# Mutating a helical minibinder against a DUF2190 family protein

A leucine on a strand, flanked in sequence by an aspartate and an arginine, sat in the middle of this binding site, offering a hydrophobic side chain among charged neighbours. The target was a DUF2190 family protein from Candidatus Macondimonas diazotrophica, and the binder was a 71-residue miniprotein that met it with two helices.

Target sequence: MPSGSNVTGTMAGNNIPDLRAIAAGAISGAILIVLPKCRITVHPGAGATVKVFKSSSPHTLINADAAAGRLSYANFNSGDLSTLSSNWLLWAPGAVTTADSEGVIDNAGWTAVIAISTGGAVSNLEVVQTP

Starting binder: SYYEFMIEKLTDILINNIESIEILLEAIKKGPGAISEEDFKKESLRSLELIEITIENIKQNIEALKEELNQ

Computed backbone of the complex, before any changes:
């Protein structure tokens, strides 16, 4: 058994870096935000367009949509999210086509991010969560 | 519990890190396809740099997972 309590060092000192490659016509999968701060960096591949969406829905609804296959490229690319239990908003920079665009999402109610990549070479999404 | 939640999430992130390395390497292996050879070379070199960063992220996430498992 652990020595009783969760080690606060992980929560206090460790970032959670997550870098995801996204092929053209693909979706990153939901990235659940579990720490207070979240930095996003988007690197579109040559000729690609990346859209990042954010959610404030409970993780349980996001996980249910994922398990049912509803967090799909097709749904997010069409913009018709009406079948999803979770709610998603396009992240303010909108469609990203320039190299190395970045931004910050404070974890004041945001619970997840997800991205799609359209066309071109492989794109990359970096999501770093910090205490 | 928070302990079990963090173990699950760190493990998921590690799995996704591995998948991303595979995606980047497969793109290099397939060659330029529809993009120019010049752009393919730039993107491939960038992909290799991103793989290096992902390896560092894997190391960091493994350390975080070790801390969770050692409490």
């Amino acid at each position: 058994m652990p020595s009783g309590s969760n080690v606060t060092g992980t929560m206090a000192g460790n970032n959670i870096p997550d870098l995801r490659a996204i092929a053209a016509g693909a979706i990153s999968g939901a990235i659940l935000i579990v720490l207070p701060k979240c930095r996003i960096t988007v690197h579109p591949g040559a000729g690609a367009t990346v859209k990042v969406f954010k959610s404030s829905s409970p993780h349980t609804l996001i996980n249910a949509d994922a398990a049912a296959g509803r967090l799909s490229y097709a749904n997010f690319n069409s913009g018709d999210l009406s079948t999803l239990s979770s709610n998603w908003l396009l992240w303010a920079p909108g469609a990203v086509t320039t190299a190395d665009s970045e931004g910050v999402i404070d974890n004041a109610g945001w619970t997840a991010v997800i991205a799609i990549s359209t066309g071109g070479a492989v794109s990359n999404l970096e999501v770093v969560q910090t205490p | 519990s928070y302990y079990e939640f963090m173990i699950e999430k760190l493990t998921d992130i590690l799995i996704n890190n591995i998948e991303s390395i595979e995606i980047l390497l497969e793109a290099i292996k397939k060659g330029p396809g529809a993009i120019s050879e010049e752009d393919f070379k730039k993107e491939s070199l960038r992909s290799l740099e991103l793989i290096e960063i992902t390896i560092e992220n894997i190391k960091q996430n493994i350390e975080a997972l070790k801390e969770e498992l050692n409490q």

All structures, and all verdicts on whether a mutation helped binding, were computed rather than measured. Each design was built on the best one so far, which I call the baseline.

## I13L+T54P+A64N

With I13L+T54P+A64N, the binder ended up with worse predicted binding. In the baseline, its Ile13 on helix 1 rested against target Asp18, while Thr54 and Ala64 on helix 2 only grazed the target. The mutant could not be placed reliably. Proline lacks the amide hydrogen that a helix needs, so T54P was the natural suspect, but it was never tested alone.

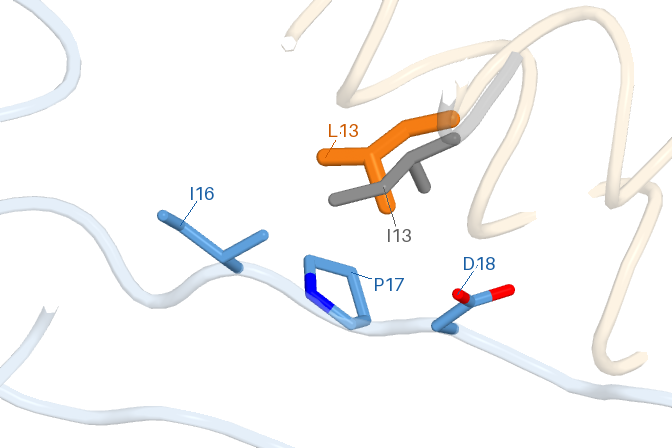
I13L beside target Ile16, Pro17 and Asp18, with the old side chain gray, the new one orange and target residues blue. Each close-up shows one of several predicted models, with close polar atoms joined by dashes; the text follows the consensus of the predictions, so the two can differ.

## L50Q+N57L+Q60E

Applied to the baseline, L50Q+N57L+Q60E was predicted to be binding-neutral. On binder helix 2, Gln50 kept target Asn124 but lost Leu19, Leu57 reached Leu19 as well as Pro17, and Glu60 left Pro17. The binder also shifted, losing packing at its Lys9, Ile13 and Ile53. Gains and losses may have cancelled, and the starting design remained the baseline.

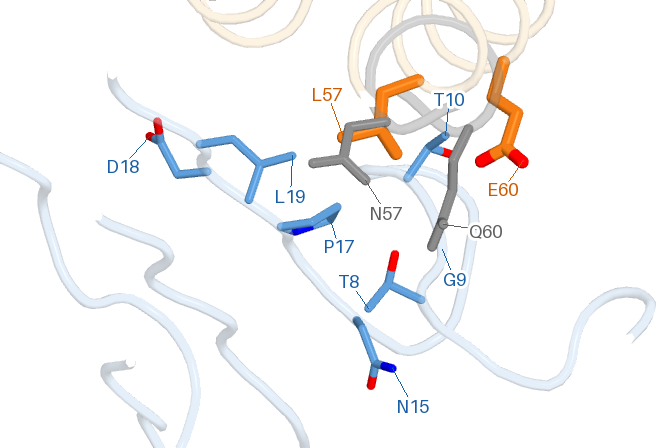
N57L and Q60E with target Thr8, Pro17 and Leu19.

## E43F

After E43F, the computed affinity was lower. Binder Glu43, on helix 2, had lain against target Ala46 and hydrogen-bonded to its backbone. A phenyl ring cannot make that bond and may have been too bulky for this loop, though there was no trustworthy pose to inspect.

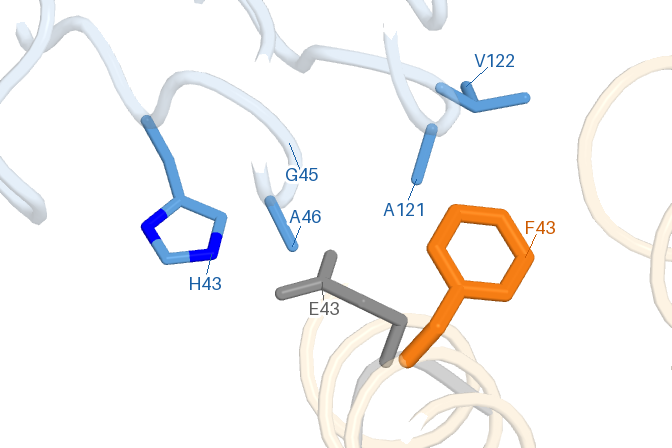
E43F laid onto the baseline pose, near target Gly45, Ala46 and Ala121.

## N57Q

In the case of N57Q, predicted binding suffered. Binder Asn57 had packed against target Pro17, and lengthening it by a methylene left the complex without a convincing pose. The contacts did not explain why so conservative a mutation hurt.

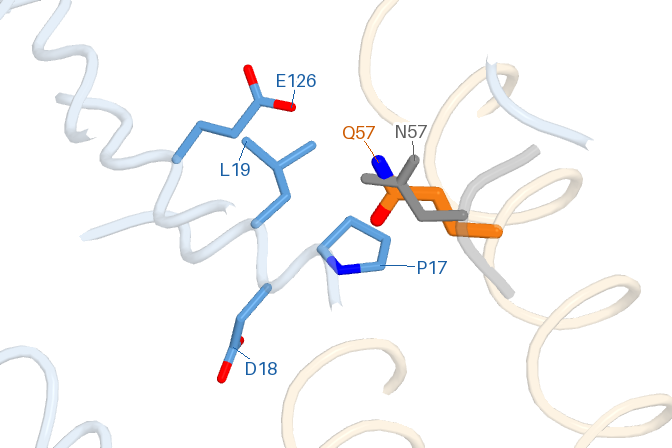
N57Q with target Pro17, Asp18, Leu19 and Glu126.

## L50F

With L50F, modelled binding came out stronger than for the baseline. Binder Phe50 kept the leucine's contacts with target Leu19 and Asn124 and added His43, while binder Arg46 gained a hydrogen bond to the backbone of target Pro44. The broad, flat ring probably covered this patch of strands more fully. L50F was carried forward.

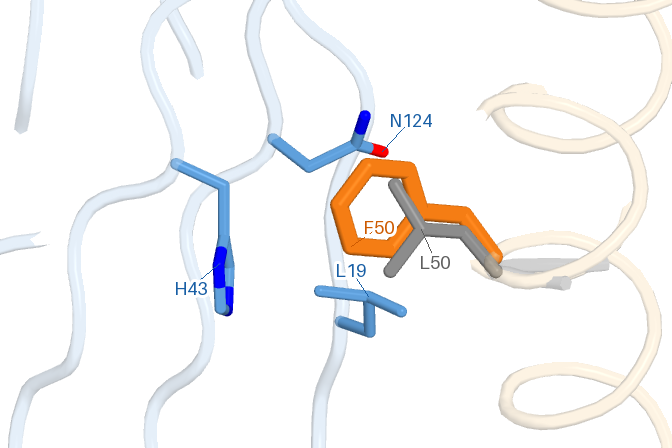
L50F among target Leu19, His43 and Asn124.

## N57Y

As for N57Y, the binder ended up with far better predicted binding. Where binder Asn57 had met only target Pro17, Tyr57 lay across Pro17, Asp18, Leu19 and Glu126 and hydrogen-bonded to that glutamate. Elsewhere, binder Tyr2 picked up target Met11, and binder Asn17 bonded to target Asp18.

Tyrosine plausibly suited this mixed surface because its ring can cover nonpolar atoms while holding a hydroxyl out to a carboxylate, a combination glutamine could not offer. This design became the baseline.

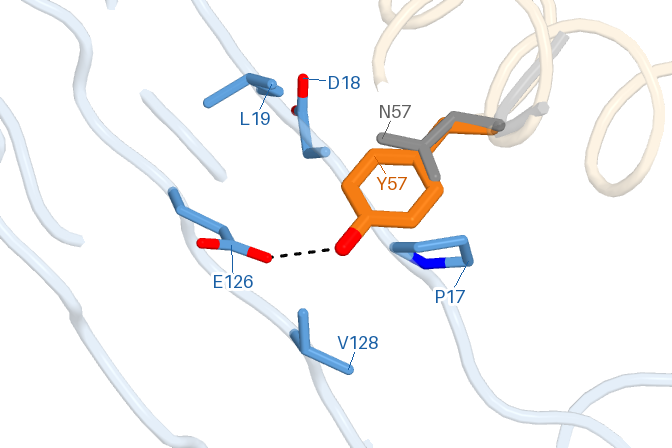
N57Y with target Pro17, Asp18, Leu19, Glu126 and Val128.

## F5V+E43T+E67A

Applied to the new baseline, F5V+E43T+E67A disfavored binding in the prediction. Binder Val5, on helix 1, lost the phenylalanine's hold on target Val34. Thr43 only brushed target Ala121, where glutamate had packed against both Ala46 and Ala121, and Ala67 gave up a hydrogen bond to target Asn14. New contacts from binder Ser20 and Ala64 apparently did not compensate, and this design alone could not apportion the blame.

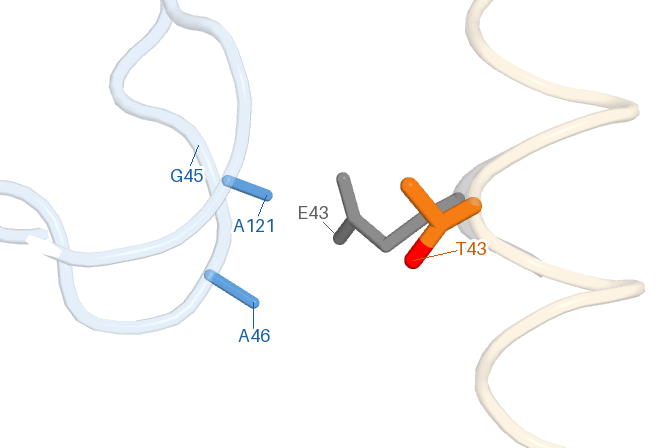
E43T near target Gly45, Ala46 and Ala121.

## E67A

After E67A alone, the expected affinity was about the same. The hydrogen bond from the end of binder helix 2 to target Asn14 disappeared again, suggesting that it was worth little, as is common where water competes for polar groups. That pointed to F5V, E43T or the combination as the cause of the previous loss. The baseline kept Glu67.

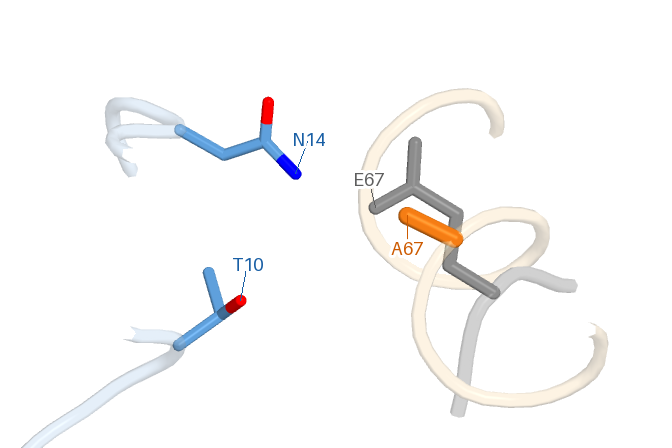
E67A beside target Thr10 and Asn14.

## E43D

When it came to E43D, predicted binding was essentially unaffected. The shorter binder Asp43 scarcely reached target Ala46 and Ala121, so close packing there seemed dispensable. Since phenylalanine had fared badly, acidic character may have mattered more than reach. Glu43 stayed.

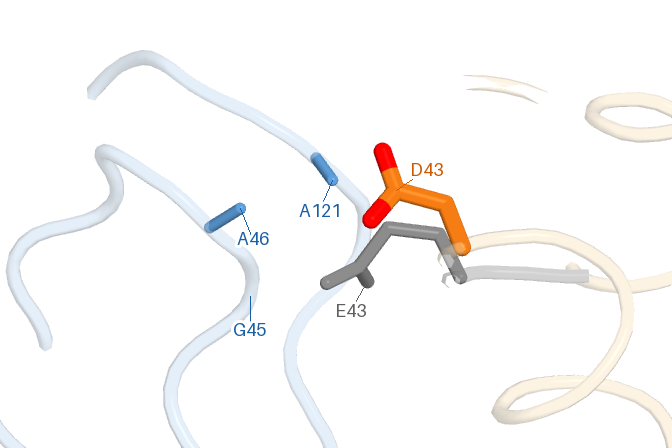
E43D near target Gly45, Ala46 and Ala121.

## N17K+L24F+E67L

With N17K+L24F+E67L, computed binding came out far weaker than for the baseline. On binder helix 1, Lys17 traded the asparagine's hydrogen bonds to target Asp18 and the Leu19 backbone for a bond to the Pro17 backbone. Phe24 added target Asn124 to its contacts with Ala21 and Val122, and Leu67 let go of Asn14.

The pose moved, separating binder Phe50 from target Leu19 and binder Tyr57 from target Asp18. The larger helix 1 side chains may have displaced the binder, but neither was tested separately.

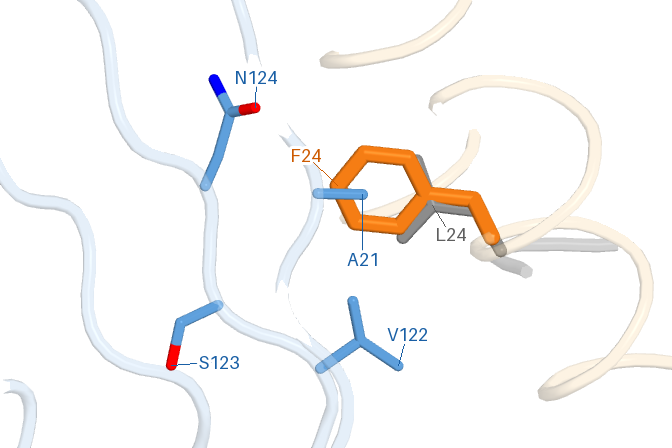
L24F with target Ala21, Val122 and Asn124.

## E67D

As for E67D, the binder was predicted to bind about as well as before. Its Asp67 lost the hydrogen bond to target Asn14, while its Ala64 settled against that residue. This again suggested a dispensable bond, and the baseline did not change.

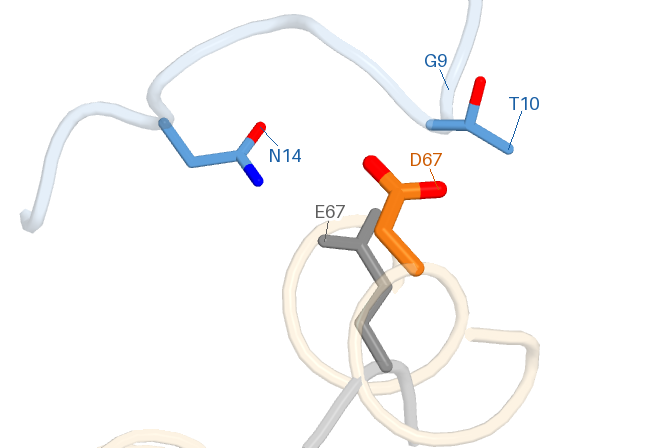
E67D beside target Gly9, Thr10 and Asn14.

## Y2H

Applied to the baseline, Y2H was neutral for modelled binding. Binder Tyr2, at the start of helix 1, had leaned on target Val7 and Met11, whereas histidine found no lasting partner. Those contacts were probably peripheral, or were offset by new packing from binder Lys9 and Ala64. Tyr2 was retained.

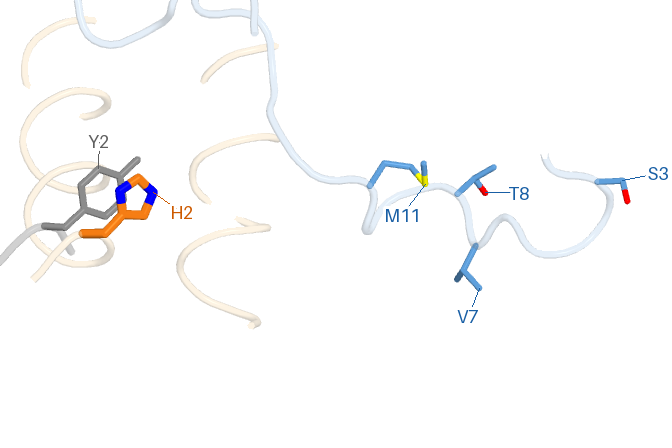
Y2H near target Val7 and Met11.

## F5M

After F5M, the predicted affinity was roughly unchanged. Binder Met5 failed to keep the ring's contact with target Val34, just as valine had, so losing that contact was unlikely to explain the earlier F5V+E43T+E67A result by itself. The baseline kept Phe5.

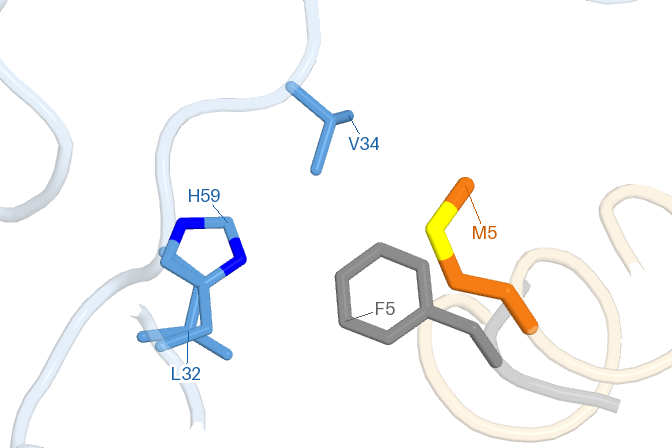
F5M with target Leu32, Val34 and His59.

## K9V+I13T+N16G

In the case of K9V+I13T+N16G, computed binding improved. Along binder helix 1, Val9 kept target Val34 but lost the lysine's contact with Ile16 and its hydrogen bond to the Leu32 backbone. Thr13 still sat against target Asp18, and Gly16 largely withdrew from target Arg20.

Meanwhile, binder Met6, Leu10 and Ala64 gained packing against target Val34, Ile16 and Asn14, respectively. Smaller side chains may have let the helix seat better, and threonine is a more polar neighbour for aspartate than isoleucine is. The credit belonged to the group, and all three were carried forward.

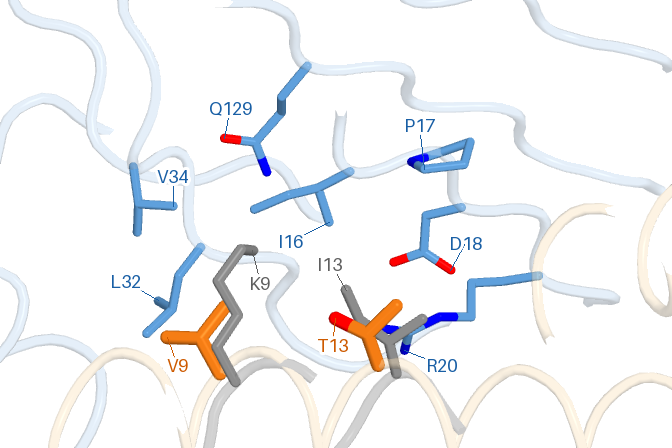
K9V and I13T with target Ile16, Asp18, Leu32 and Val34.

## F50L

With the reversion F50L, predicted binding came out weaker than for the baseline. Binder Leu50 held target Leu19 and Asn124 but lost His43, and binder Arg46 lost its bond to the target Pro44 backbone. This mirrored L50F and supported the value of the ring, which stayed.

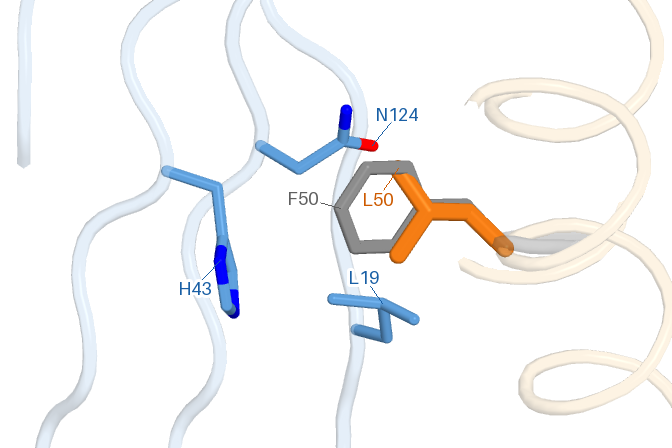
F50L among target Leu19, His43 and Asn124.

## G16Y+S20Q+E63Q

As for G16Y+S20Q+E63Q, the binder ended up binding worse in the model. Its Tyr16 packed against target Arg20, and its Gln20 reached target Leu19 and bonded to Asn124, but gave up the serine's hydrogen bond to the Ala21 backbone. Binder position 63 made no stable contact before or after. Extra bulk on helix 1 or the lost backbone bond may have outweighed the new contacts.

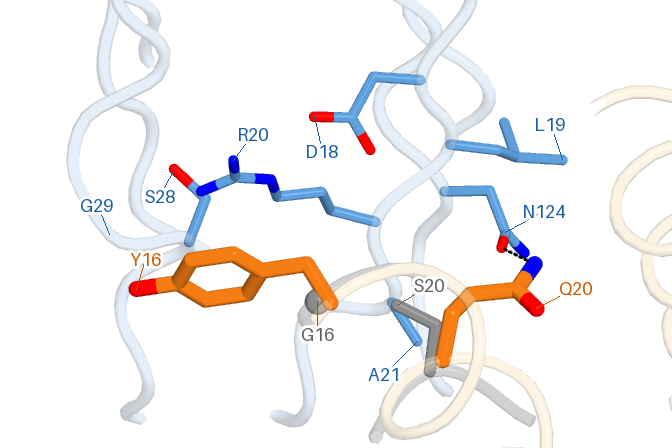
S20Q and G16Y with target Leu19, Arg20, Ala21 and Asn124.

## F50W

Applied to the baseline, F50W was predicted to disfavor binding. Binder Trp50 touched target Leu19, His43 and Asn124 just as phenylalanine had, so the contacts did not explain the loss. The larger indole may simply have fitted less comfortably.

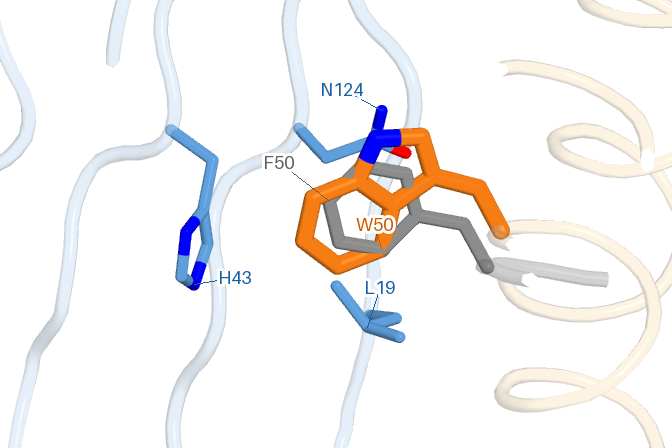
F50W among target Leu19, His43 and Asn124.

## What this target wanted from a binder

The best design was K9V+I13T+N16G+L50F+N57Y, with a confidently modelled interface and far better predicted binding than the start.

Final binder: SYYEFMIEVLTDTLIGNIESIEILLEAIKKGPGAISEEDFKKESLRSLEFIEITIEYIKQNIEALKEELNQ

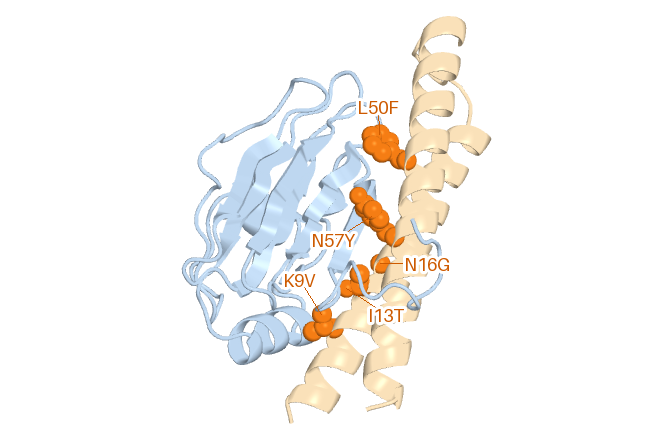
The final complex, with the target pale blue, the binder pale orange and side chains that differ from the start as orange spheres.

The predictions favored two aromatics on binder helix 2, both touching target Leu19. Position 57 did best with tyrosine, which covered the strand and hydrogen-bonded to target Glu126. Position 50 did best with phenylalanine, which reached target His43 and outperformed both leucine and tryptophan.

On binder helix 1, they favored the compact set of Val9, Thr13 and Gly16. The best design also kept Asn17 and Ser20, bonded to target Asp18 and the Ala21 backbone, along with hydrophobic side chains facing target Ile16, Val34 and Val122. Binder positions 2, 5 and 67 tolerated the single mutations tried, and position 43 accepted either acid.

The predictions argued against phenylalanine at binder position 43 and glutamine at 57. Less certainly, because the evidence came from combined mutations, they also argued against proline within helix 2 and larger side chains at binder positions 16, 17, 20 and 24.